The starting design was an antibody Fv that sat against the archaeal DNA/RNA-binding protein Alba, with its heavy-chain loops across the target's strands and adjoining loops and its light chain beside the helices. All structures and outcomes described here were computed, and none came from an experiment.

Target sequence: MSEERRIIFIGKKPLHAYVRAVVMAMEEGERAIQLVARGATISRAVDVAEVCRRRNGHIAQGLPETVAIEHLECGSEELPTDEGKMRTVSVLKINLTGSGDVPQAEEE

Starting design: VH: QVQLVQSGAEVKKPGSSVKVSCKASGGDFSFSEISWVRQAPGQGLEYLGWIFPYNDNTKYNEKFKGRVTITADKSTSTAYMELSSLRSEDTAVYYCARETVFKLFPGDDSDYWGQGTMVTVSS VL: DVVMTQSPLSLPVTLGQPASISCRSSQSLVDLTGENFLYWFQQRPGQSPRRLIYKVKNRASGVPDRFSGSGSGTDFTLKISRVEAEDVGVYYCMQDFDDVPTFGQGTKLEIK

In silico complex, binder last:
Amino acid sequence: MSEERRIIFIGKKPLHAYVRAVVMAMEEGERAIQLVARGATISRAVDVAEVCRRRNGHIAQGLPETVAIEHLECGSEELPTDEGKMRTVSVLKINLTGSGDVPQAEEE
Amino acid sequence: QVQLVQSGAEVKKPGSSVKVSCKASGGDFSFSEISWVRQAPGQGLEYLGWIFPYNDNTKYNEKFKGRVTITADKSTSTAYMELSSLRSEDTAVYYCARETVFKLFPGDDSDYWGQGTMVTVSS
Amino acid sequence: DVVMTQSPLSLPVTLGQPASISCRSSQSLVDLTGENFLYWFQQRPGQSPRRLIYKVKNRASGVPDRFSGSGSGTDFTLKISRVEAEDVGVYYCMQDFDDVPTFGQGTKLEIK
């Protein structure tokens, strides 16, 4: 069967908010993550994935020893605009998998 | 066509709770961020917290120390804010606001605000 | 806690003249991509707030081009090139860098 993955939607918030969401999910034992982004947030999803893979920055140091980008999937969805019209938008899904030990969090 | 309609004004005693509703119409409720902001008379804006209804992800202003609870009902496109252990300083207009989570098209940068709900806490 | 400090808190302006509002954050609002998470809101008398500027310099839909934002890191400015009567109200900066946004104290713009 296809693998079950925790979905994290990438929106307009700062990059570190999404990196922290990945860290927290993997600390809880959810090592299979899917990032989902639409339209203008697609580049941010790639940034999140690369920060996680490279363990770039303080927050990313809480990830498992290795985070791999396993699969990329692009497509289209029809979504309602604020005015109620349906429009086609691009979608990117990025599969991340963590492996190895999770560092123990230290105080401060 | 996006509208946010809030429940009516409330008068509460200290120590009680209030639950304000915010019904959204138009747009994509599940993929919107719904925020709650209050304004005491003659004062500035104060953020209470927000919810992402798709997965119920929530964040709260620590100032309220667990007195605030924000929920969403996707089936009715309605968000709720409950504030417990009310004090006189909680007297304020409470606003809900909706922001697009994704920037799908040029111009998808509008925010939408409810009309506000006056909550008066007096003995 | 990110504290947002505005100045001035009261800003009387002559019609047609420029106005400038300063906002300073207690910490940098820049994420790893170099974006600054600083927003400006307007609240006209008796109305709900509305967003004017997102991410420092980007005008929201329907906001006149006489409004502009600038700055980075911890220091930000909202400018109105020619104040009009409809610009009366209170202006707030807001950070959305932390999990929960915080507002500045507000700057009340009045016509002399």

Residues were numbered sequentially along each chain; those marked heavy or light belong to the binder. Heavy Phe31, Phe52, Tyr54 and Phe102 gathered around target Phe9, while heavy Leu104 and Phe105 lay against target Val89 and its neighbours. Salt bridges joined heavy Glu33 to target Lys13, heavy Arg98 to target Asp82, light Asp31 and Glu35 to target Arg44, and light Asp99 to target Arg20. Each variant was compared with the template, the best design up to that point.

With arginine in place of heavy Phe102 and tyrosine in place of heavy Asp109, the predicted affinity did not appreciably move. The arginine still lay against target Phe9 and Arg38, exchanging Thr41 for Leu79, but brought positive charge near Arg38. The tyrosine found no lasting partner, where the aspartate had grazed target Lys12, and heavy Arg98 lost its salt bridge. Neither mutation was kept.

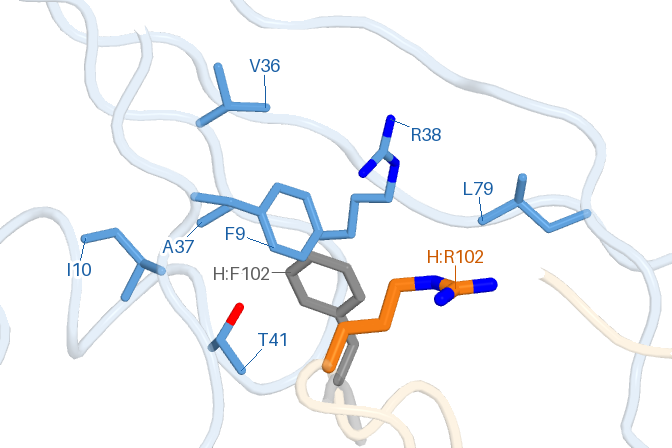
Arginine in place of heavy Phe102, with the old side chain gray, the new one orange, and target residues including Phe9, Arg38 and Leu79 blue. In every panel, a dashed line is a polar contact in that particular model; some don't hold up in repeat predictions, and the text doesn't count them.

When the binder acquired arginine in place of heavy Phe31 and tyrosine in place of heavy Phe105, the modelled complex was about as stable as before. The arginine preserved contact with target Phe9 but approached the similarly charged Arg38. Of target Thr81, Arg87 and Val89, which the phenylalanine had covered, the tyrosine retained only Arg87. The template stood.

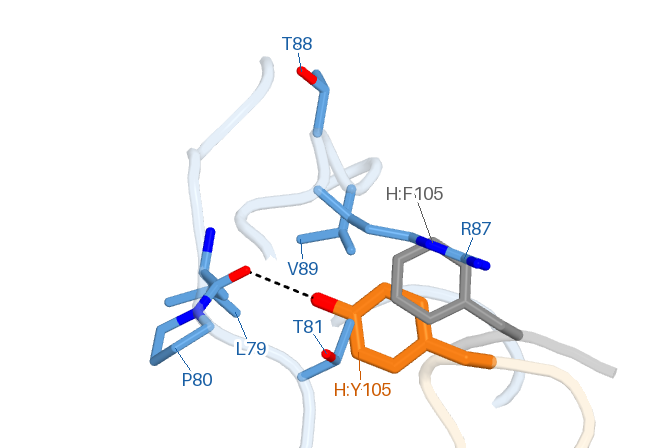
Tyrosine in place of heavy Phe105, with target Thr81, Arg87 and Val89.

In the variant with asparagine in place of heavy Thr100, predicted binding was enhanced. The threonine had only brushed target Lys12, and the asparagine brushed both Lys12 and Asp82. An amide may suit these charged surroundings, but such faint contacts did not explain the gain. This variant became the template.

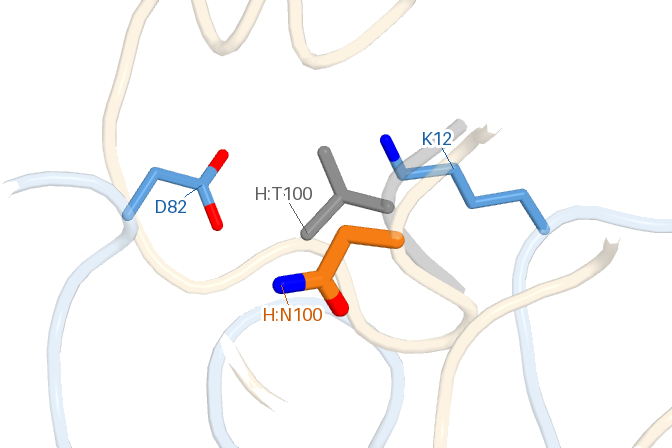
Asparagine in place of heavy Thr100, with target Lys12 and Asp82.

Tyrosine in place of light Phe97 was predicted to make the binder neither tighter nor looser than the template. Either ring rested on target His16, and the hydrogen bond to that residue came from the backbone, leaving no evident role for the hydroxyl. Heavy Tyr112 lost its packing against target Asp82. The mutation was not retained.

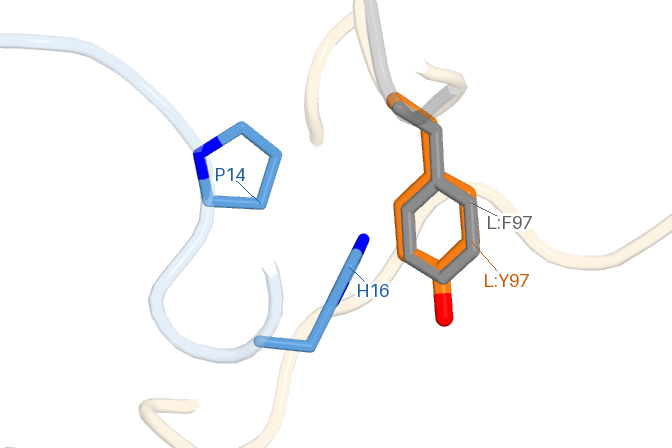
Tyrosine in place of light Phe97, with target Pro14 and His16.

With phenylalanine in place of light Asp31, the computed affinity moved sharply downward. The aspartate had touched target Pro14, hydrogen-bonded to the Leu15 backbone and paired with Arg44. A bulky, uncharged ring can supply neither polar interaction, which probably accounted for the loss, although the variant could not be placed reliably on the target. The aspartate stayed.

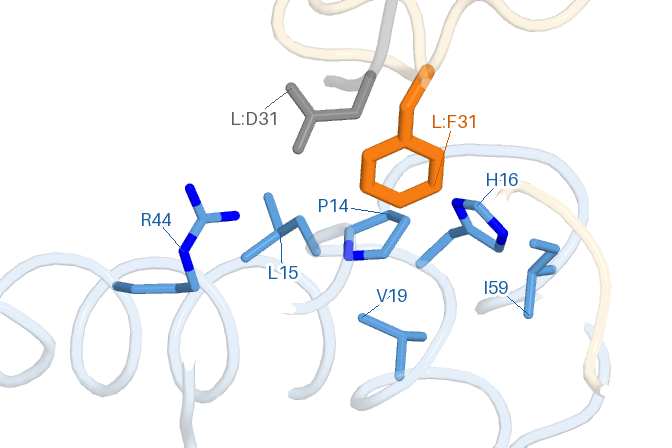
Phenylalanine in place of light Asp31, with target Pro14, Leu15 and Arg44.

Once the binder acquired tyrosine in place of both heavy Gly26 and light Phe37, the complex was predicted to be less stable. Heavy Tyr26 skimmed target Asp82, where the glycine had made no steady contact. Light Tyr37 remained against target Lys13 and Pro14 and added a hydrogen bond to Arg44. However, heavy Lys103 lost its backbone hydrogen bond with target Ala40, and heavy Tyr112 its packing against target Asp82. Neither mutation could be blamed alone, and both were dropped.

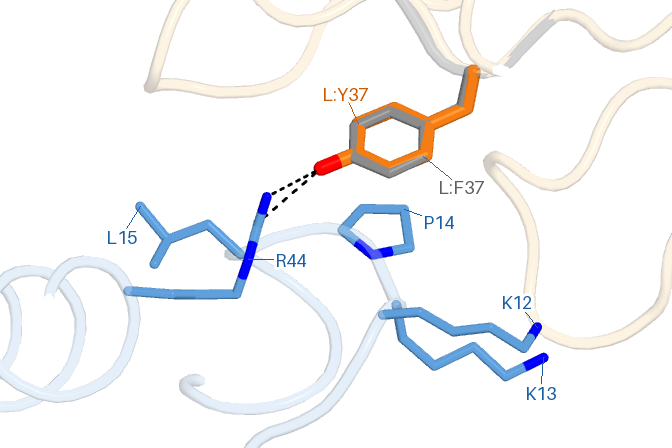
Tyrosine in place of light Phe37, with target Lys13, Pro14 and Arg44.

The variant carrying phenylalanine in place of heavy Val101 showed enhanced binding in the prediction. It kept the valine's backbone hydrogen bond with target Lys12, while the ring reached Phe9, Ile10 and Gly11, plausibly burying surface that the shorter side chain had left open. Heavy Asn100 also gained a hydrogen bond to target Asp82, though heavy Tyr112 ceased to pack there. The mutation joined heavy Asn100 in the template.

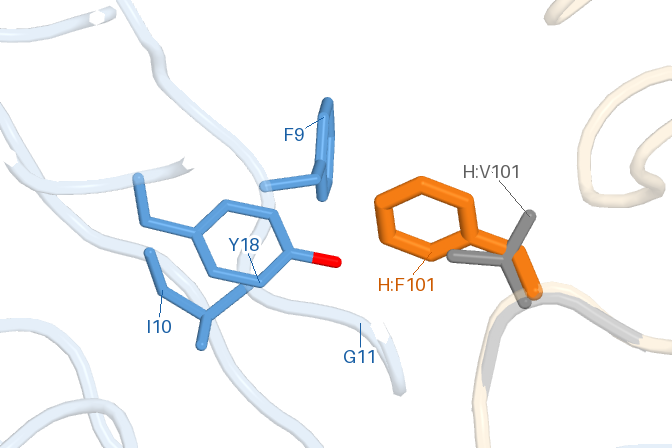
Phenylalanine in place of heavy Val101, with target Phe9, Ile10 and Gly11.

Tyrosine in place of light Phe97, tried on this new template, was expected to leave binding neither tighter nor looser. The packing and backbone hydrogen bond with target His16 were again unchanged, and the phenylalanine remained.

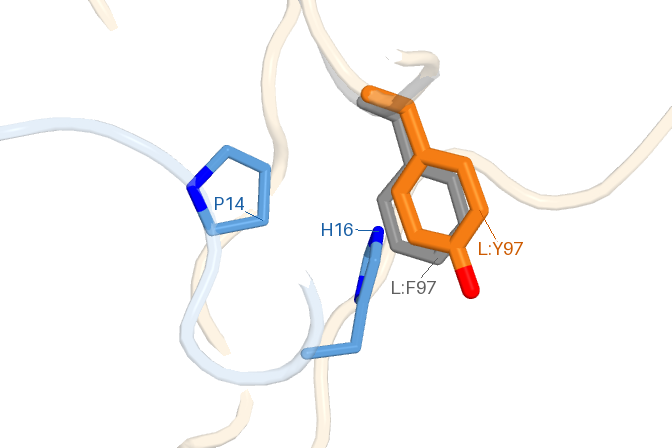
Tyrosine in place of light Phe97, beside target Pro14 and His16.

With tyrosine in place of heavy Phe101 and alanine in place of heavy Lys103, the predicted affinity stayed roughly level. The tyrosine lay against target Phe9 and Gly11 and hydrogen-bonded to the Phe9 backbone, but lacked the Ile10 contact and the backbone bond to Lys12. The alanine still touched target Lys12 but gave up the lysine's packing and backbone bond with Ala40, while heavy Phe102 left target Ala37. Gains and losses may have cancelled, and neither mutation was kept.

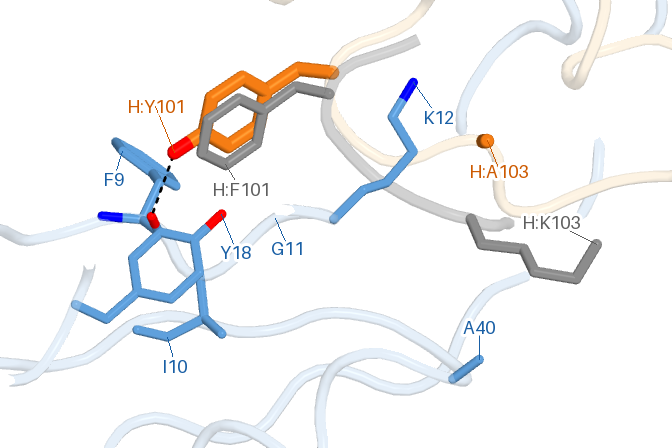
Tyrosine in place of heavy Phe101 and alanine in place of heavy Lys103, with target Phe9, Gly11, Lys12 and Ala40.

When the binder acquired aspartate in place of heavy Phe102, the modelled complex was about as stable as before. Broad packing across target Phe9, Ile10, Ala37, Arg38 and Thr41 gave way to a salt bridge with Arg38, which heavy Phe31 now also touched. Charge pairing apparently made up for the missing ring, but the template was unchanged.

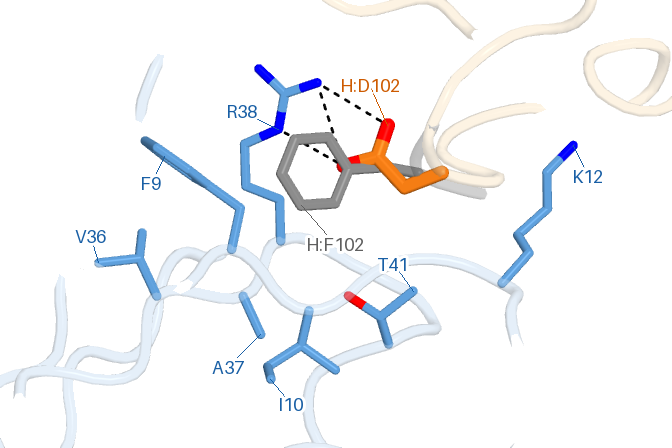
Aspartate in place of heavy Phe102, with target Phe9, Ala37, Arg38 and Thr41.

For the variant with glutamine in place of heavy Lys103 and tyrosine in place of heavy Phe105, computed binding was enhanced. The glutamine held the packing and backbone bond with target Ala40 but no longer lay against Lys12, and removing a positive charge there may have eased repulsion. The tyrosine kept target Thr81 and Arg87, lost Val89 and hydrogen-bonded to Glu83. Heavy Leu104 and Tyr112 gained packing against target Leu79 and Asp82, respectively, while heavy Asn100 lost its hydrogen bond to the latter. Neither mutation could be credited alone, particularly as the same tyrosine had appeared in an earlier neutral pair. Both entered the template.

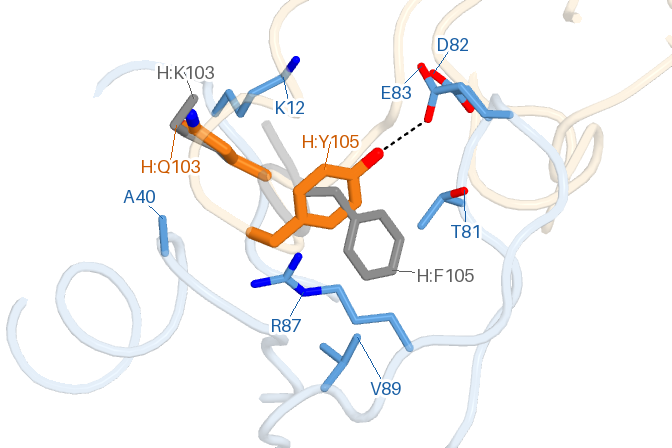
Tyrosine in place of heavy Phe105 and glutamine in place of heavy Lys103, with target Lys12, Ala40, Glu83 and Arg87.

Glycine in place of light Asp96 was predicted to give neither a tighter nor a looser binder. A salt bridge with target Lys13 was replaced by a glancing contact with Pro14. The bridge may have been dispensable because heavy Glu33 also paired with that lysine. The template kept its aspartate.

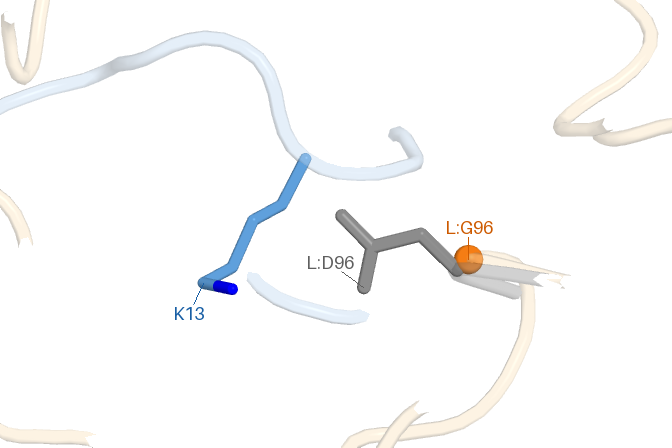
Glycine in place of light Asp96, with target Lys13.

With tyrosine in place of both heavy Phe101 and light Phe97, the computed affinity scarcely moved. Heavy Tyr101 again traded packing against target Ile10 for a hydrogen bond to the Phe9 backbone, and light Tyr97 reproduced the existing contacts with target His16. Neither was carried forward.

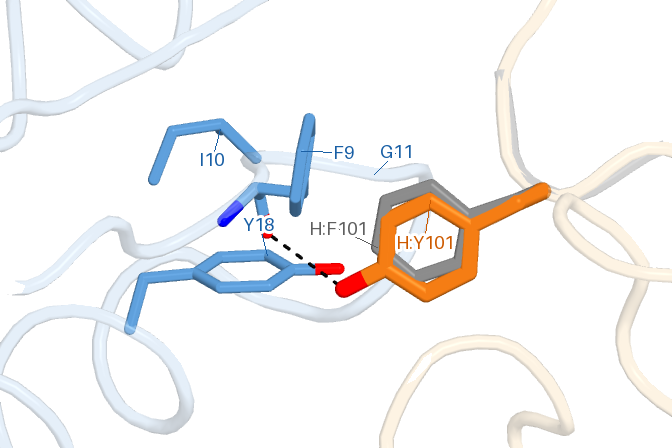
Tyrosine in place of heavy Phe101, with target Phe9, Ile10 and Gly11.

When the binder acquired leucine in place of heavy Phe31, the predicted complex was less stable. Both side chains touched target Phe9, so the contacts alone did not explain the decline. A flat group may cover that ring better than a branched one, which would also fit the earlier tolerance of arginine, with its planar guanidinium, in a paired variant. The mutation was discarded.

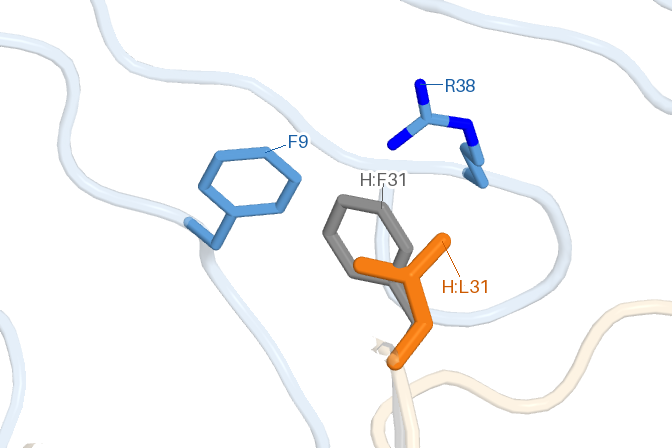
Leucine in place of heavy Phe31, with target Phe9 and Arg38.

The best design overall carried asparagine in place of Thr100, phenylalanine in place of Val101, glutamine in place of Lys103 and tyrosine in place of Phe105, all in the heavy chain's third hypervariable loop. It was predicted to bind far better than the starting design, with a confidently modelled interface.

Final design: VH: QVQLVQSGAEVKKPGSSVKVSCKASGGDFSFSEISWVRQAPGQGLEYLGWIFPYNDNTKYNEKFKGRVTITADKSTSTAYMELSSLRSEDTAVYYCARENFFQLYPGDDSDYWGQGTMVTVSS VL: DVVMTQSPLSLPVTLGQPASISCRSSQSLVDLTGENFLYWFQQRPGQSPRRLIYKVKNRASGVPDRFSGSGSGTDFTLKISRVEAEDVGVYYCMQDFDDVPTFGQGTKLEIK

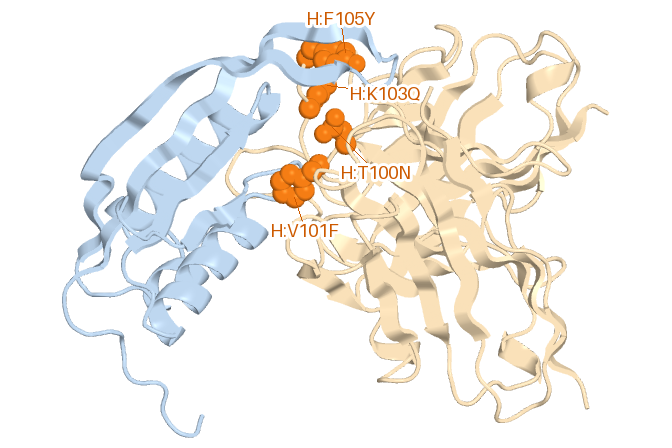
The whole final complex, with the target pale blue, the binder pale orange and the side chains that differ from the start as orange spheres.

Taken together, the predictions favored an aromatic cluster around target Phe9, with phenylalanine at heavy 31 and either phenylalanine or tyrosine at heavy 101, alongside heavy Phe52 and Tyr54. Heavy 102 was more permissive, accepting either ring packing or an acid paired with target Arg38. In the same loop, they favored asparagine at heavy 100 and the combination of neutral glutamine at heavy 103, against target Ala40, with tyrosine at heavy 105, reaching target Glu83. On the light chain, acidic residues faced the target's basic side chains, and the strongest preference was for keeping light Asp31 by the backbone of target Leu15. Extra hydroxyls at heavy 101 and light 97 offered no predicted advantage. The changes to avoid were a bulky hydrophobic ring at light 31, leucine at heavy 31, and the pairing of tyrosines at heavy 26 and light 37.